# Varying a minibinder against a Croceimicrobium protein

The target was the plasmid pRiA4b Orf3-like domain-containing protein from Croceimicrobium.

Target sequence: MSIKIRVVLDWEEEDVLRDLLVPADLNLDQLHLAILQSFQLSPGEMASFYHSNEDWEQGHEIPLMPFDERQTSMKDLQVQHVLGEEGDRLLYVYDFLEMWTFFLEVLSAEGPETERSKVVLIQGMRPEEAPKRPEAQGSNDLFADLDLDLDEFDDFDDYQE

Starting binder: SNPYKITDEFAQKFVDRKLPNSEIDDVKYLSDTEAIIFVYSKDSGLIYPVLLKRKGKRLKALMVSGYEEEYYLYANQ

Modelled complex:
Amino acid sequence: MSIKIRVVLDWEEEDVLRDLLVPADLNLDQLHLAILQSFQLSPGEMASFYHSNEDWEQGHEIPLMPFDERQTSMKDLQVQHVLGEEGDRLLYVYDFLEMWTFFLEVLSAEGPETERSKVVLIQGMRPEEAPKRPEAQGSNDLFADLDLDLDEFDDFDDYQE
Amino acid sequence: SNPYKITDEFAQKFVDRKLPNSEIDDVKYLSDTEAIIFVYSKDSGLIYPVLLKRKGKRLKALMVSGYEEEYYLYANQ
Repeated sequence: MSIKIRVVLDWEEEDVLRDLLVPADLNLDQLHLAILQSFQLSPGEMASFYHSNEDWEQGHEIPLMPFDERQTSMKDLQVQHVLGEEGDRLLYVYDFLEMWTFFLEVLSAEGPETERSKVVLIQGMRPEEAPKRPEAQGSNDLFADLDLDLDEFDDFDDYQE
Repeated sequence: SNPYKITDEFAQKFVDRKLPNSEIDDVKYLSDTEAIIFVYSKDSGLIYPVLLKRKGKRLKALMVSGYEEEYYLYANQ
């Protein structure tokens, strides 16, 4: 069984979102990495999912790195545990200094089985910095133009992602 | 023949050099100079599409939807 999740960047100026198709048994720490990849964000910062509701209120925290042993963390939960039914919602916050914030909602929980997570819809480009209210930063190119000289073909040092 | 053709070898070089710990899941050739590479990242466990667009010595690489219809919508946003 696969689950399709819409991940929407919290940004008032532009619609920036990805739809991800994931295995139902994917751990939340793996989902965290997939979200970052789909928005071309580097891993390595703190992050949390939060339970949410019809009003997108921030509820109970599911951190990447728990404060103590008793706190349930991302590696303890699977997508199907918290995003197992159509309409289920989480918030995701990445990098507590930048505060990249995303709204997650299950679009479908009855998809065909998949071995690997996939991006199945891409809309918009994220800004260079996390959106701040009321002002939004301009959109970034996902990749910069690269000059590939024949003499430099074996060397892609000027490639930017 | 076109010396700037995107080949299997070119796509593999791009992934090896620019996308660490990744492998090619599939390639869809749109023309001699345009291809969508479906890349699997071993770090994130995600397959995502990258459009390669070559113009002479220049290369553009964009993350786009894996379907032509989705690419058109993305490019026109």

All structures and binding changes described here were predicted by computation, and none was confirmed by measurement.

## 1. K18R + Y40R + A61L

Binder Tyr40 rested against target Arg116, Ala61 grazed target Phe143, and Lys18 had no stable partner. When modeled, these substitutions appeared to impair binding severely.

Arg18 and Leu61 engaged nothing, the binder moved, and its Asp25 lost a salt bridge to target Arg116. Arg40 put a positive charge beside that same arginine, so repulsion probably contributed. The starting design was retained.

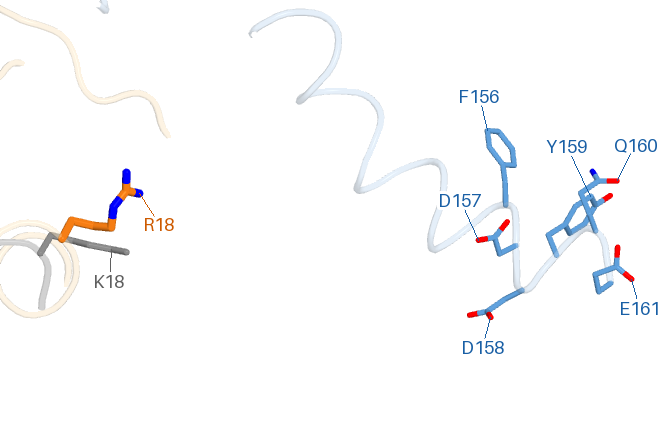
K18R near target residues Phe156 to Glu161, with the old side chain gray, the new one orange and the target's residues blue. Dashes in these pictures mark polar contacts in a single prediction; the text counts only contacts that most of the models share.

## 2. E23R + S44I + R58N

Binder Glu23 brushed target Arg116, Ser44 touched target Leu33 and hydrogen-bonded to Gln37, and Arg58 formed a salt bridge with target Asp147. Put simply, this variant was predicted to stick far less tightly.

Ile44 lay against the target helix but could not make the side-chain hydrogen bond, Asn58 lost the salt bridge, and Arg23 brought like charge near target Arg116. Any of these could have hurt, and none was kept.

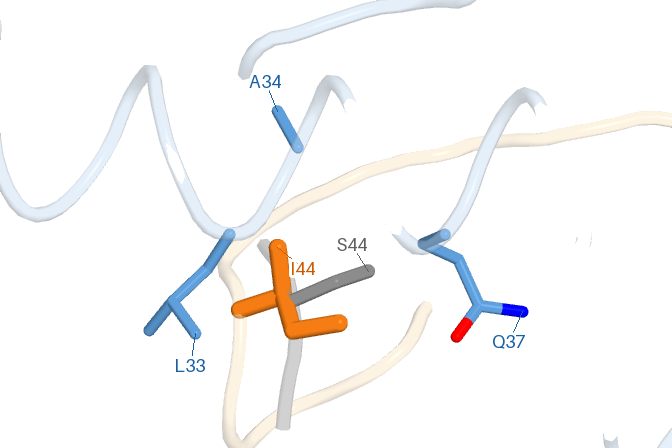
S44I beside target Leu33, Ala34 and Gln37.

## 3. E9K + L62A + S65D

Binder Glu9 had no lasting contact, Leu62 skimmed target Phe143, and Ser65 skimmed target Leu121 and Ile122. Predicted binding went up.

Lys9 reached target Asp158, Ala62 met target Asp145, and Asp65 hydrogen-bonded to the backbone of target Gly124. The binder settled differently, and its Gly66 and Tyr67 gained backbone hydrogen bonds with target Ile122. That added pairing may explain the gain, though no single substitution could be credited. All three entered the best design so far.

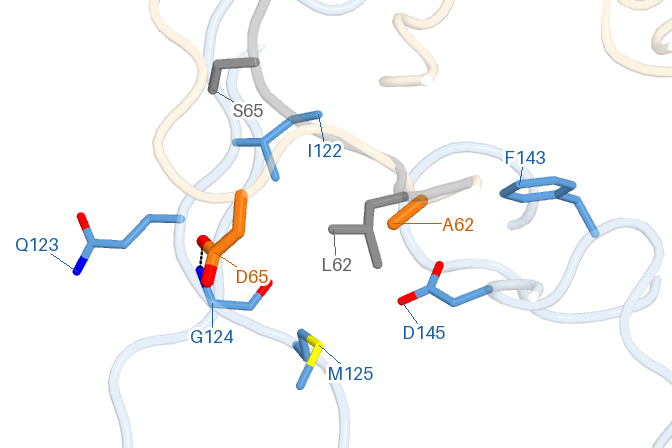
S65D and L62A with target Ile122 to Met125, Phe143 and Asp145, the old binder overlaid on the new pose.

## 4. K60S + A62V

Binder Lys60 lay against target Asp147, and Ala62 against target Asp145. In the model, this pair appeared to leave binding essentially unaffected.

Neither Ser60 nor Val62 held a contact, which suggested that these side chains contributed little. The pair was not adopted.

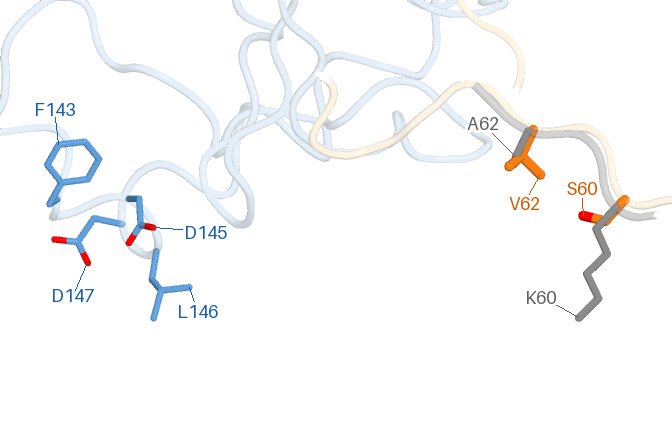
A62V and K60S near target Phe143, Asp145, Leu146 and Asp147.

## 5. P3W + Y40K + G66W

Binder Pro3 was free of the target, Tyr40 leaned on target Arg116, and Gly66 made a backbone hydrogen bond with target Ile122. This variant was expected to hold on much more weakly.

It could not be placed reliably on the target, so new contacts were unknown. Lys40 may have repelled target Arg116, and tryptophan may have been too bulky for the backbone pairing at position 66. The variant was discarded.

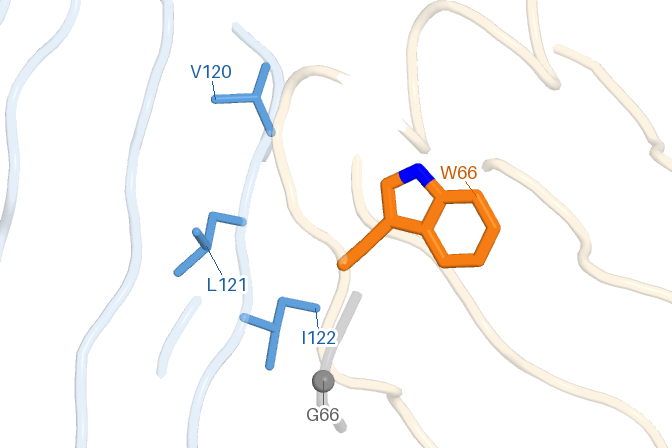
G66W by target Val120, Leu121 and Ile122, with the variant overlaid on the earlier design's pose.

## 6. K5R + L19M

Binder Lys5 grazed target Gln160, and Leu19 sat against target Phe143. Computed binding stayed about where it was.

Arg5 only brushed target Glu161, while Met19 kept the phenylalanine contact. Both substitutions preserved the side chain's character, probably explaining the lack of effect. Neither was carried forward.

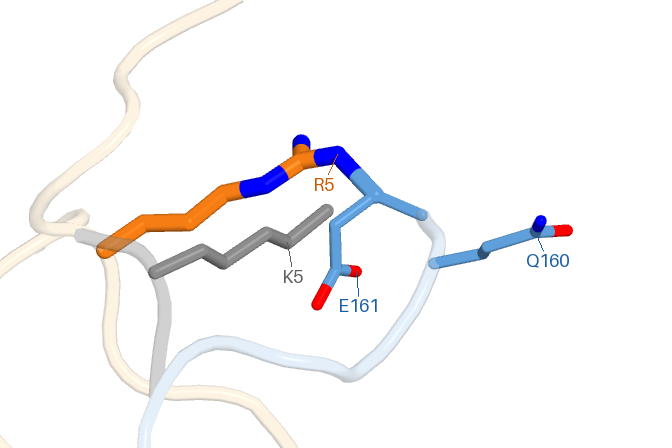
K5R near target Gln160 and Glu161.

## 7. N2S + R54K

Binder Asn2 had no regular partner, and Arg54 lay along target Leu150. The modeled substitutions seemed to make little difference to binding.

Ser2 remained unengaged, and Lys54 still met the leucine, as another long, positive side chain might. Binder Phe10, Lys13 and Arg17 gained contacts with target Phe153 without evident benefit. The best design so far stood.

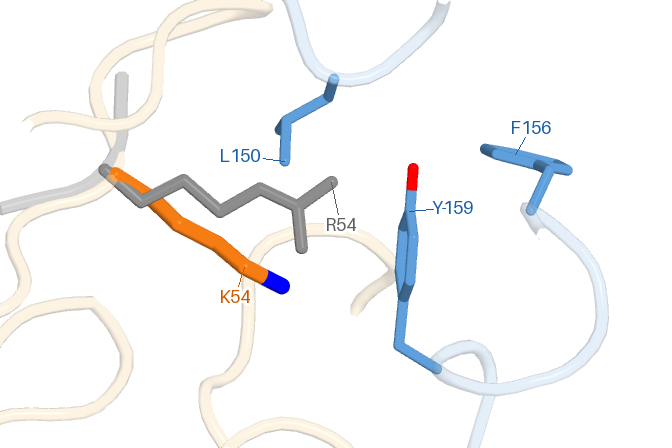
R54K with target Leu150, Phe156 and Tyr159.

## 8. L19M + M63Q

Binder Leu19 touched target Phe143, and Met63 nestled among target Ser38, Gln40, Ile122 and Phe143. The variant was predicted to stick about as tightly as before.

Both positions lost the phenylalanine, but Gln63 stayed against target Gln40 and Ile122 and hydrogen-bonded to target Arg18. The polar gain may have offset the lost packing. The variant was set aside.

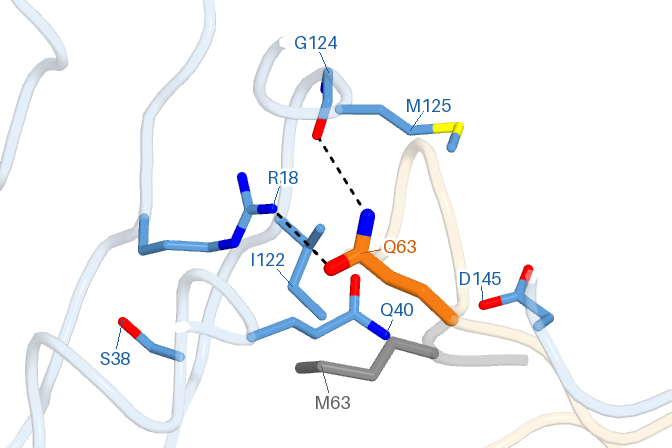
M63Q among target Arg18, Ser38, Gln40 and Ile122.

## 9. K18L + L46K + D65S

Binder Lys18 now touched target Leu146, Leu148 and Phe153, and Asp65 bonded to the backbone of target Gly124. Binder Leu46 was wedged between a target helix (Ala34, Gln37, Ser38) and strand (Ser117 to Val119). Predicted binding fell sharply.

No dependable complex emerged. Burying a charge in the enclosed site of Leu46 was a likely cause, although the other substitutions could have contributed. None was retained.

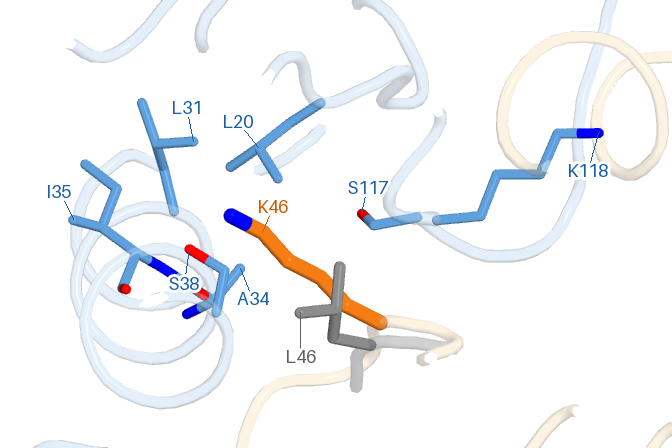
L46K near target Leu20, Ala34, Ser38 and Lys118, with the variant superimposed on the earlier design's pose.

## 10. Y67F + L73P

Binder Tyr67 covered target Val120 and Ile122, pairing with the latter's backbone, while Leu73 made no steady contact. In the model, these substitutions appeared to enhance binding.

Phe67 kept the same contacts, so the hydroxyl seemed unnecessary. Pro73 stayed unengaged, but neighboring Tyr72 gained contact with target Lys118 and a hydrogen bond to the backbone of target Val119. Proline may have steadied this loop, although binder Glu69 lost its salt bridge to target Lys118. This variant became the best design so far.

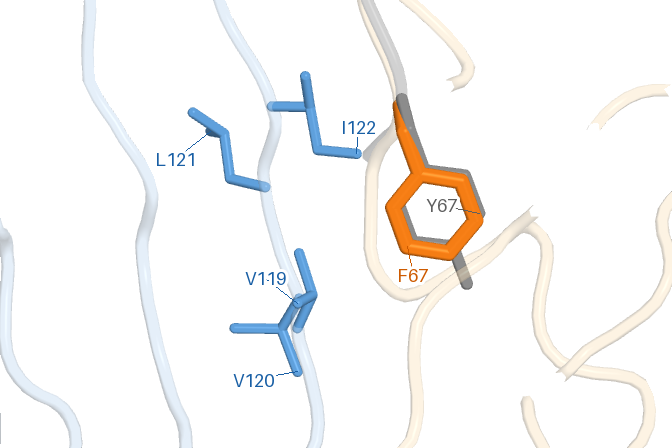
Y67F beside target residues Val119 to Ile122.

## 11. K18L + R58Q + D65N

Binder Lys18 lay against target Leu146, Leu148 and Phe153, Arg58 paired with target Asp147, and Asp65 bonded to target Gly124. This combination was predicted to make the binder stick far less tightly.

Leu18 and Asn65 preserved their predecessors' contacts, whereas Gln58 lost the salt bridge and only grazed target Leu148 and Asp149. That loss was the most visible explanation, consistent with variant 2, though the charges at 18 and 65 also vanished. The variant was dropped.

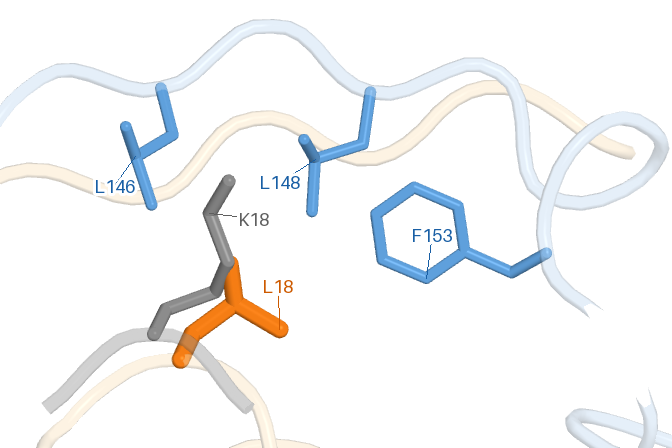
K18L against target Leu146, Leu148 and Phe153.

## 12. F14W + P49L

Binder Phe14, on the helix, met target Leu146 and Leu148, and Pro49, on a strand, met target Val119 and Ile122. Computed binding went down steeply.

The model gave no trustworthy arrangement. Both replacements were hydrophobic but larger, so either may have overfilled a close-fitting site. Phe14 and Pro49 stayed.

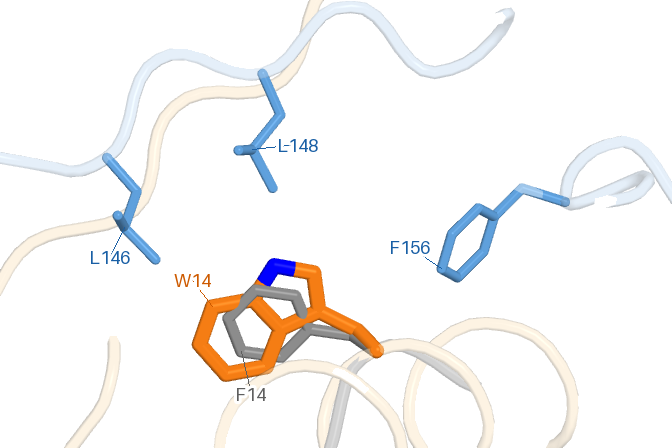
F14W near target Leu146, Leu148 and Phe156, with the variant overlaid on the earlier design's pose.

## 13. L46E + G56N

Binder Leu46 occupied its site between target Ala34 and Val119, while Gly56 had no stable partner. When modeled, the pair appeared to impair binding greatly.

The binder's placement was again uncertain. Variants with either charge at position 46 had now fared badly, suggesting a need for a nonpolar side chain, though losing the loop glycine might also have mattered. Neither substitution was kept.

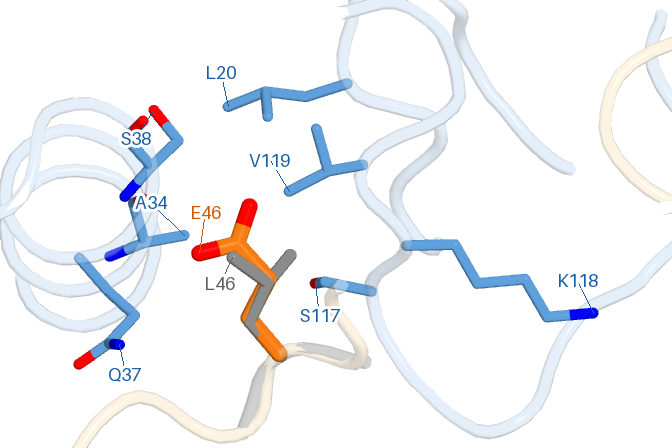
L46E among target Ala34, Gln37, Ser38 and Ser117 to Val119.

## 14. R54N + D65Q

Binder Arg54 touched target Leu150 and formed a salt bridge with Asp157, and Asp65 bonded to the backbone of target Gly124. This variant was expected to stick less tightly.

Asn54 lost both partners, and Gln65 traded the hydrogen bond for contact with target Met125. Binder Lys9 and Lys13 also let go of the target's acidic tail. Asparagine was probably too short and glutamine too long for the original interactions. The best design so far was unchanged.

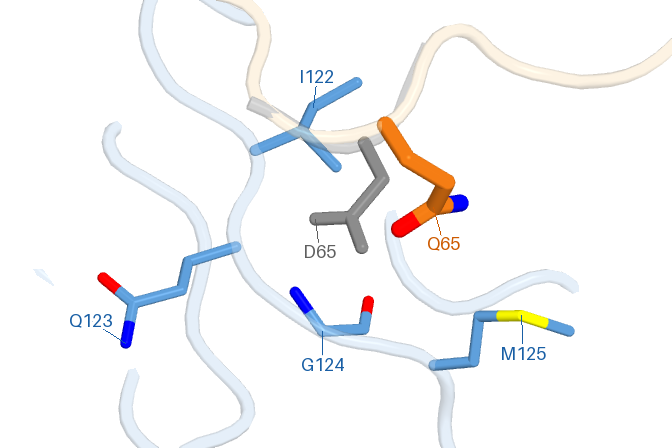
D65Q beside target residues Ile122 to Met125.

## 15. F10P + K13E

Binder Phe10 touched target Leu150 and Phe156, while Lys13 touched that phenylalanine and bonded to the backbone of target Asp155. Predicted binding stayed roughly level.

The binder shifted, Pro10 merely brushed target Tyr159, and Glu13 kept only the Phe156 contact. The contacts did not explain why a helix proline and an acid near an acidic tail were tolerated. The pair was not taken up.

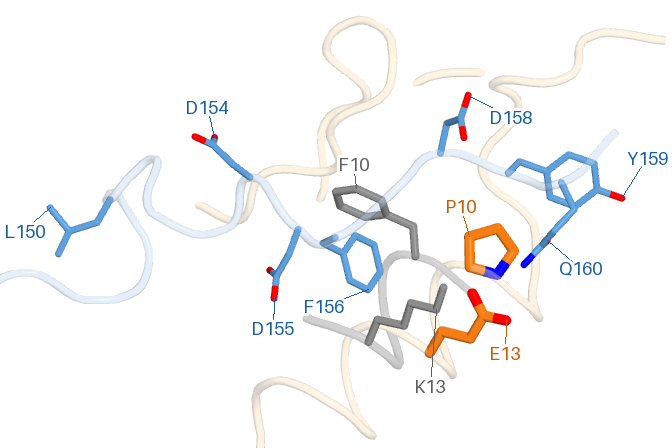
K13E and F10P near target Leu150, Asp155, Phe156 and Tyr159.

## 16. K28L + V64P

Binder Lys28 had no lasting target contact, and Val64 only skimmed target Ile122. The modeled pair appeared to strengthen binding.

Leu28 and Pro64 engaged the target no more than their predecessors, while binder Met63 regained target Ser38 and Lys9 lost target Asp158. These contacts hardly accounted for the gain, but proline may have stiffened the loop facing target Ile122. Both substitutions were kept.

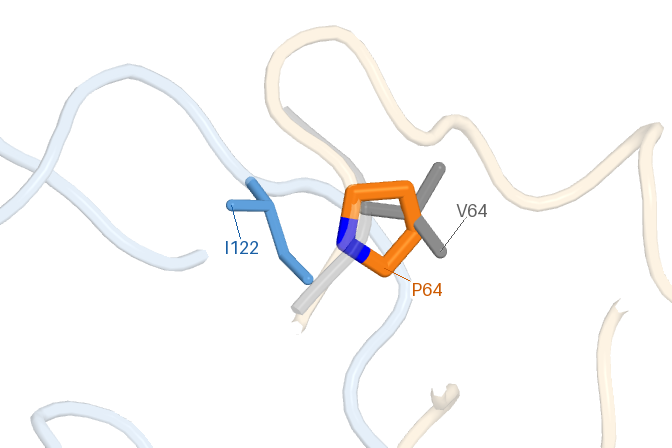
V64P next to target Ile122.

## The overall best design

Variant 16 was the overall best, carrying E9K + K28L + L62A + V64P + S65D + Y67F + L73P. It had a confidently modeled interface and was predicted to bind far better than the starting design.

Final binder: SNPYKITDKFAQKFVDRKLPNSEIDDVLYLSDTEAIIFVYSKDSGLIYPVLLKRKGKRLKAAMPDGFEEEYYPYANQ

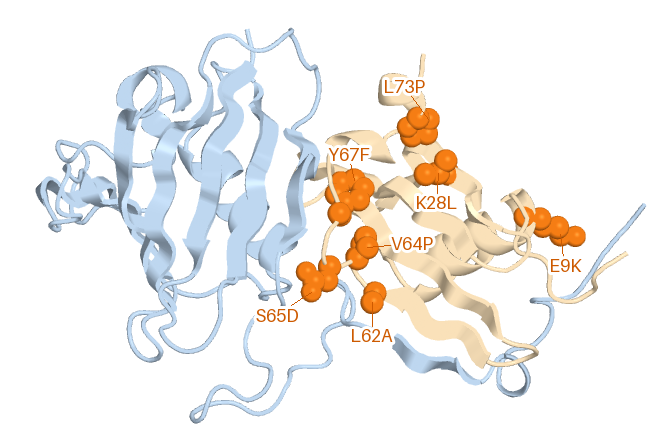
The whole final complex, with the target pale blue, the binder pale orange and side chains differing from the start as orange spheres.

## What the predictions favored

Because substitutions came in groups, preferences at single positions remained inferences. The predictions favored backbone pairing with target Ser117 to Ile122, through binder Ile47, Gly66, Phe67 and Glu69, and with target Leu146 to Leu150, through binder Lys57, Leu59 and Ala61. They also favored close-fitting nonpolar side chains at binder Leu46, Pro49 and Phe14, and the long Lys18 over target Leu146, Leu148 and Phe153.

Among polar contacts, the preferred arrangement placed positive binder Arg54 and Arg58 against target Asp157 and Asp147, and acidic Glu23 and Asp25, along with Tyr40, around target Arg116. Short hydrogen-bonding side chains suited binder Ser41 and Ser44 at target Gln37, and Asp65 at target Gly124. Loop prolines at binder positions 64 and 73 accompanied predicted gains.

The models argued against charge at binder position 46, positive residues near target Arg116, extra bulk at binder positions 14, 49 and 66, and neutral replacements for binder Arg54 or Arg58.